Interviewer: The target is dCTP deaminase from Paenibacillus: MILADVDILKLIRSKELIVTEFREQNLRPNGIRVHLSNEVITYASDQVVDLRNSVEVSTIKLQIDEDQGYILKPNEFILMATKEQILTPKNIIGYLEGRSTIARLGLSIHCTSGVIDNMYGEKRSIVLEIKNTGPLSVRLYPNAPIGMLMFHQLTNDVQQAAQSQYKNQDSVQGPNLRFTNGG

The starting minibinder is: MRRFEEKPTLAEIDEAYDLVEMPGVKPSDLTPRQKEVINFFFGGNDDGSKVSADDYSDEALAKILRLN

A model of the two together, with the target as the first chain:
Amino acid sequence: MILADVDILKLIRSKELIVTEFREQNLRPNGIRVHLSNEVITYASDQVVDLRNSVEVSTIKLQIDEDQGYILKPNEFILMATKEQILTPKNIIGYLEGRSTIARLGLSIHCTSGVIDNMYGEKRSIVLEIKNTGPLSVRLYPNAPIGMLMFHQLTNDVQQAAQSQYKNQDSVQGPNLRFTNGG
Amino acid sequence: MRRFEEKPTLAEIDEAYDLVEMPGVKPSDLTPRQKEVINFFFGGNDDGSKVSADDYSDEALAKILRLN
Repeated sequence: MILADVDILKLIRSKELIVTEFREQNLRPNGIRVHLSNEVITYASDQVVDLRNSVEVSTIKLQIDEDQGYILKPNEFILMATKEQILTPKNIIGYLEGRSTIARLGLSIHCTSGVIDNMYGEKRSIVLEIKNTGPLSVRLYPNAPIGMLMFHQLTNDVQQAAQSQYKNQDSVQGPNLRFTNGG
Repeated sequence: MRRFEEKPTLAEIDEAYDLVEMPGVKPSDLTPRQKEVINFFFGGNDDGSKVSADDYSDEALAKILRLN
């Protein structure tokens, strides 16, 4: 069951759904608008990654200049995160949709699936897997709206196969890096 | 490099995106601040030379607002 705007707002006001920096201007009929953070992770080399082995993947972490932004070239793939941090109750998962003029330019904001697993008590930013599939370079700015997060109600609370979720966060370099601001 | 005299707020950024997607908005419907913010995010993102915050034209804005 997809939550409507009144359902989302009720959960935010009751603090069952936490959205940092939430403003009602970003409430949409069936989701919330989410925004880019200010960090990009790129891959540093053309190394071969063999999924059978533990492989360290070279990455570069960049702080985006607010005035210049980040120019995402055709075929470029980067990792970013939403500015918002999200915590859902145990009976809610998210789905991230890339909707906007940016999608018409050929940008995808998730590679495999837009499904955001239950966060199981840990507030976190949503990782964005941004690929430019179009013919034009696109300039990305911090704080720009980039997508919409929908919320799906589950029939029951998750019973916590947490080792699967935790393992996915810790076991793979590159694909779901957390962005931190050490500043 | 393009700069704001005063950086846009999150509300101003969201408003600019709403206005660009809203049908029938014309440059004459916009405040100078709304034009500035729209130009920053949807204009050509020029060579970065320092110019005044109102370095835009209604003609350029009209093209941005007609994106379907």

All structures and binding outcomes here are computed, not measured.

The first mutant is L10K/D14Y/F40I, in the binder's first and second helices. How does it fare?

Designer: It is predicted to bind worse than the start. Neither design can be placed reliably on the target, so contacts offer no explanation. The start remains the running best.

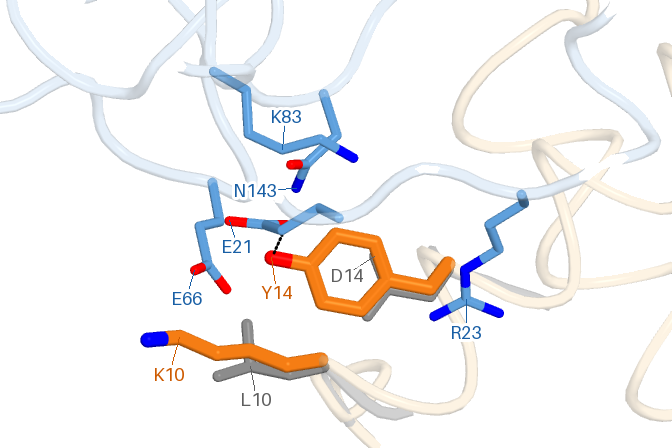
D14Y and L10K near target E21, R23, E66, K83 and N143, with old side chains gray, new ones orange and target residues blue. The close-ups each come from a single predicted structure, whose polar contacts are dashed; a bond that most other predictions lack is treated as absent in the text.

Interviewer: What about F41Y in the second helix, where the phenylalanine's contacts are unknown?

Designer: Predicted binding is better, and F41Y is kept. The binder now has a defined position, with its Y41 against target Y141. The added hydroxyl may suit a partly exposed site while preserving aromatic packing.

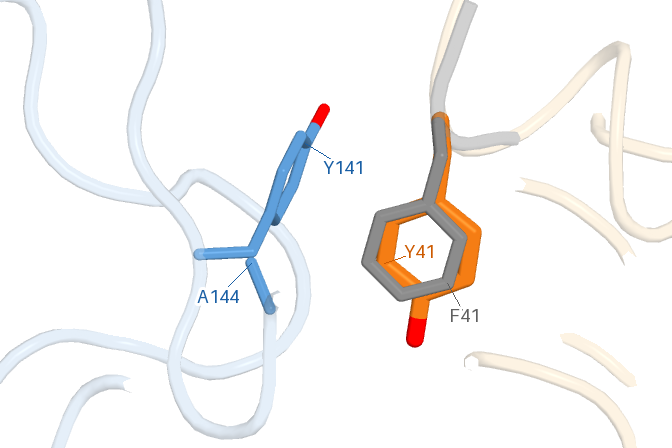
F41Y with target Y141 and A144.

Interviewer: R2K/D46A changes loop residues that make no lasting contact with the target. What happens?

Designer: This mutant is predicted to bind better and becomes the running best. Neither new residue engages the target steadily, so the contacts leave the gain unexplained.

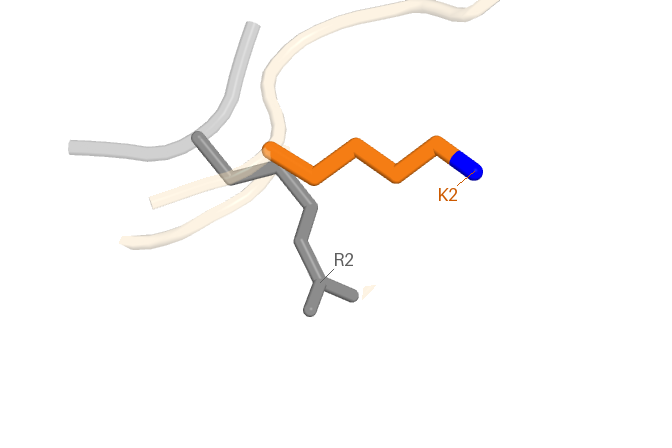
R2K, with no target residue near enough to draw.

Interviewer: The binder's loop residue K50 lies against target D67, Q68 and the similarly charged R139, and hydrogen-bonds to Y141. What does K50D do?

Designer: It is predicted to bind worse, so lysine stays. The aspartate holds no steady contact, and binder R3 loses its packing and salt bridge with target D67, though binder M1 now touches that residue. Lysine's reach and hydrogen bond probably outweigh the charge repulsion.

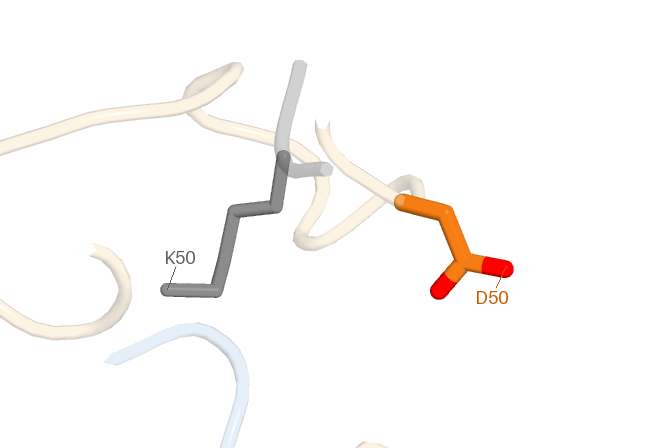
K50D, with no target residue within drawing range.

Interviewer: And I13L/Y41H? Binder I13, in the first helix, rests on target N143, and binder Y41 on target Y141.

Designer: Binding is predicted to be far worse, with no reliable placement, and both are dropped. Altered branching or a smaller, more polar ring could spoil the packing, but the effects cannot be separated.

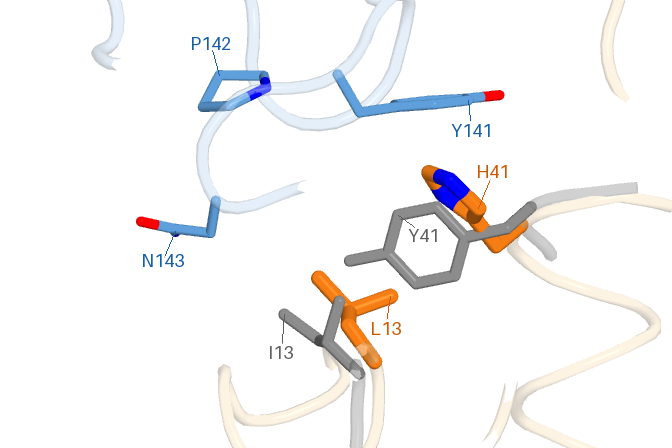
Y41H and I13L with target Y141, P142 and N143.

Interviewer: I13L/E21G pairs that leucine with a change at binder E21, which forms a salt bridge with target R99 and packs and hydrogen-bonds with T101. What is the result?

Designer: This pair is predicted to bind far worse and is discarded. No dependable complex emerges. Glycine removes the carboxylate and may loosen the first helix, although I13L could also be responsible.

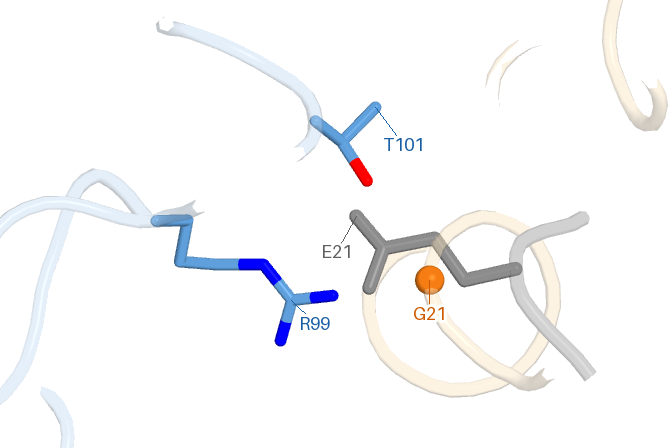
E21G with target R99 and T101.

Interviewer: How about A11V/F40Y? In the first helix, A11 only grazes target R23 and Q25, while binder F40 sits against target D67 and Y141.

Designer: The prediction is worse binding, so neither stays. Binder V11 packs against target Q25, and binder Y40 trades the phenylalanine's packing for a hydrogen bond to target D67. Binder R3 and K50 also lose packing around target D67 and Q68. The new contacts may not repay those losses.

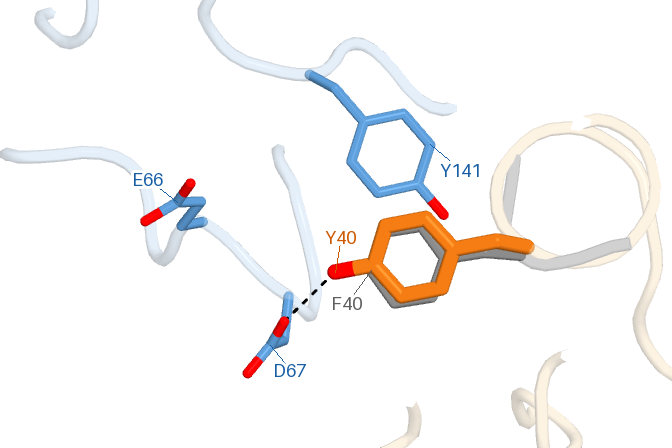
F40Y with target E66, D67 and Y141.

Interviewer: G48D/K50W alters the binder loop where G48's backbone hydrogen-bonds to target R139, and K50 meets target D67, Q68, R139 and Y141. How does it compare?

Designer: It is expected to bind far worse, and the running best stands. Its placement becomes uncertain. The loop may need glycine's flexibility, lysine's slender reach, or both.

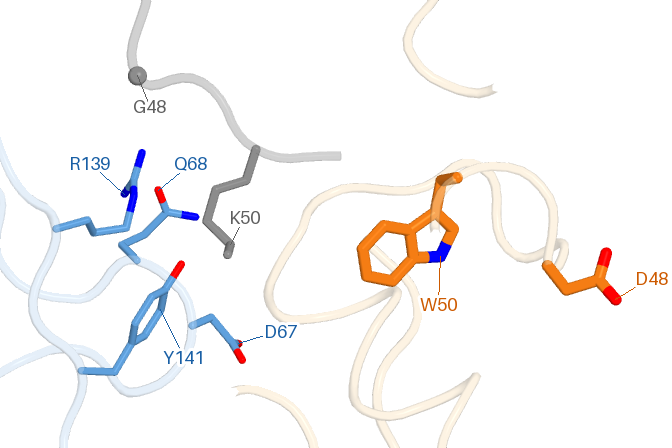
K50W and G48D with target D67, Q68, R139 and Y141.

Interviewer: What of I13L/D18E/G48E? Binder I13 and G48 contact target N143 and R139 respectively, and the first helix's D18 forms salt bridges with target R33 and R99.

Designer: Predicted binding is far worse, without a trustworthy arrangement, and none is kept. D18E preserves charge but adds length, which might misalign the bridges. However, every mutant containing I13L so far has fared similarly, and G48E could contribute too.

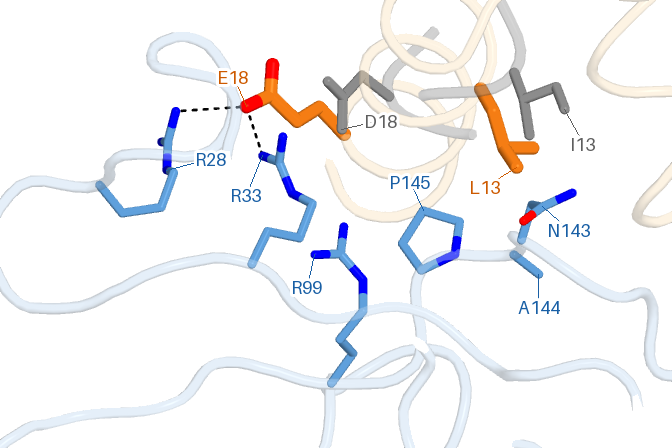
D18E and I13L with target R28, R33, R99, N143, A144 and P145.

Interviewer: K7P/D18H replaces the binder's loop lysine, paired with target E66, and that same arginine-bridging aspartate. What follows?

Designer: The mutant is modelled to bind far worse and is set aside. It has no clear position on the target. Neither replacement retains the original charge, so lost salt bridges are a plausible cause.

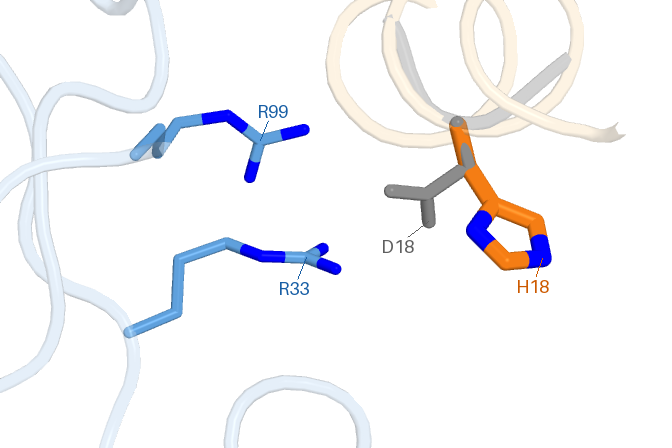
D18H with target R33 and R99.

Interviewer: And L10M/N39A/G44T? Binder L10 touches target R23 and N143, while N39 in the second helix and G44 in the following loop have no regular partners.

Designer: Together they are predicted to bind better, and all carry forward. Binder M10 keeps leucine's contacts and adds target H35 and K83, while binder T44 hydrogen-bonds to target R139. Binder K50 stops packing against target D67, and its charge is no longer close to R139. Methionine's flexible reach and the new hydrogen bond may both help, though neither is isolated.

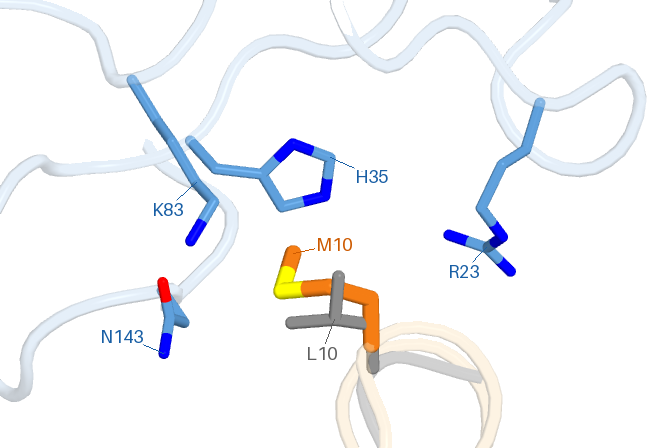
L10M with target R23, H35, K83 and N143.

Interviewer: In A11E/V37L, the alanine just brushes target R23 and Q25, and the second helix's valine has no stable target contact. How does that turn out?

Designer: Better binding is predicted, making this the running best. Binder E11 packs against target Q25, while binder L37 stays out of contact. A longer, acidic side chain may suit the polar patch near target R23, but V37L's share is unknown.

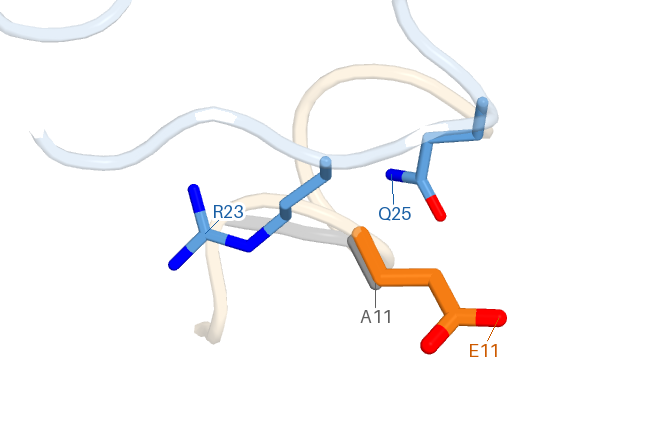
A11E with target R23 and Q25.

Interviewer: What about M10E/K50M? Binder M10 nestles among target R23, H35, K83 and N143. Binder K50 lies along target Q68 and R139, hydrogen-bonding to Y141 and the D67 backbone.

Designer: It is predicted to bind far worse, so both are rejected. Binder E10 gains salt bridges to target R23 and K83 and a hydrogen bond to H35, but approaches the negative E84. Binder M50 still packs, without lysine's hydrogen bonds. Contacts also shift along the first helix, where I13 leaves target N143. Repulsion, the cost of burying a charge, or the missing hydrogen bonds could outweigh the gains.

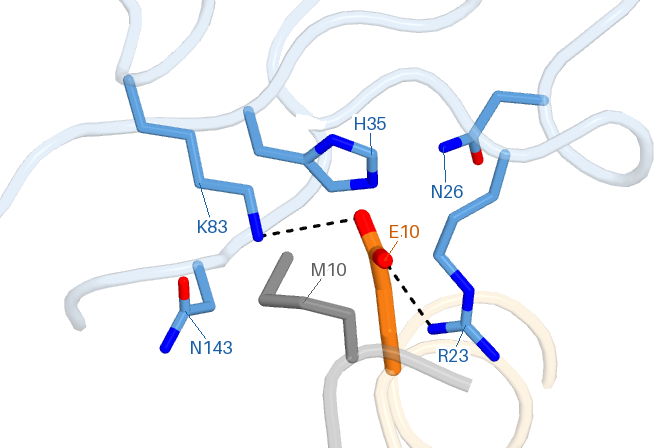
M10E with target R23, N26, H35, K83 and N143.

Interviewer: Consider R3E/E36R/A60L/L67G. The binder's loop residue R3 skims target D67. Its E36 and A60, in the second and third helices, and L67, in the tail, make no persistent contact.

Designer: This set is predicted to bind better and is adopted. None of the new residues contacts the target steadily, but binder K2 now packs against target D67 and makes a backbone hydrogen bond with it. The benefit may be indirect, and no single mutation can be credited.

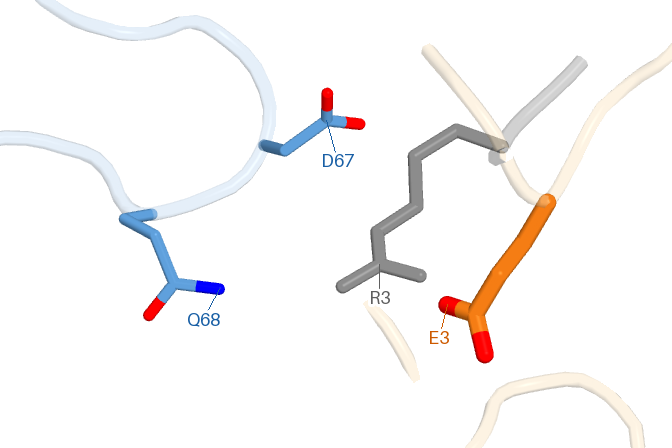
R3E with target D67 and Q68.

Interviewer: And M1N/Y17H/S49G? Binder M1 has packing and a backbone hydrogen bond with target E66. In the first helix, Y17 covers target A144 and P145, and the binder's loop residue S49 lightly touches target R139.

Designer: Modelled binding is far worse, and the running best is unchanged. Binder N1 hydrogen-bonds to target D67, H17 keeps tyrosine's partners, and G49 has none. Binder D14 loses its salt bridge to target R23 and hydrogen bond to N26, and binder T44 its bond to target R139. These distant losses suggest a subtly shifted fit.

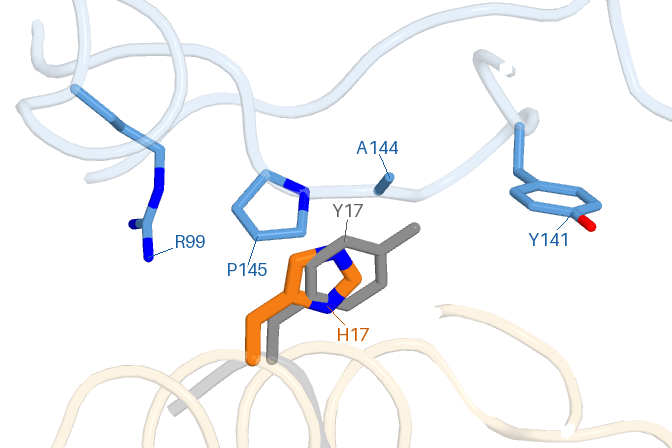
Y17H with target R99, Y141, A144 and P145.

Interviewer: Which design is best overall?

Designer: The one carrying R2K/R3E/L10M/A11E/E36R/V37L/N39A/F41Y/G44T/D46A/A60L/L67G. It is predicted to bind far better than the start, with a confidently modelled interface.

Its sequence is: MKEFEEKPTMEEIDEAYDLVEMPGVKPSDLTPRQKRLIAFYFGTNADGSKVSADDYSDELLAKILRGN

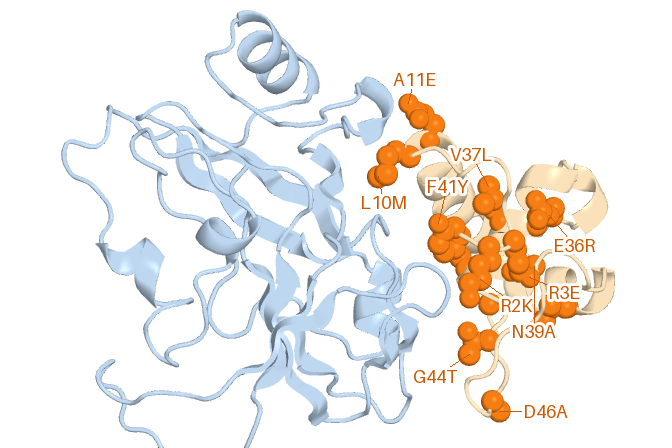
The final complex, with the target pale blue, the binder pale orange and side chains that differ from the start as orange spheres.

Interviewer: What does this target want from a binder?

Designer: The predictions favor an acidic first helix facing the target's arginines: binder E11 pairs with R23, binder D14 with R23 and R33, binder D18 with R33 and R99, and binder E21 with R99. Alongside, they favor packing from flexible M10, branched I13 and aromatic Y17 on that helix.

Target Y141 is best met by the binder's aromatic F40 and Y41, with tyrosine at 41 the only gain isolated in a single mutation. Target R139 takes hydrogen bonds from binder T44 and the G48 backbone, while binder K50 supplies length and a hydrogen bond to target Y141. Binder M1, K2 and K7 hold the target's acidic E66 and D67.

The predictions argue against replacing binder K50, even to relieve repulsion. They also disfavor mutants that change binder I13, Y17, D18, E21, F40 or G48, or put a charge at position 10, although that evidence comes from combined mutations.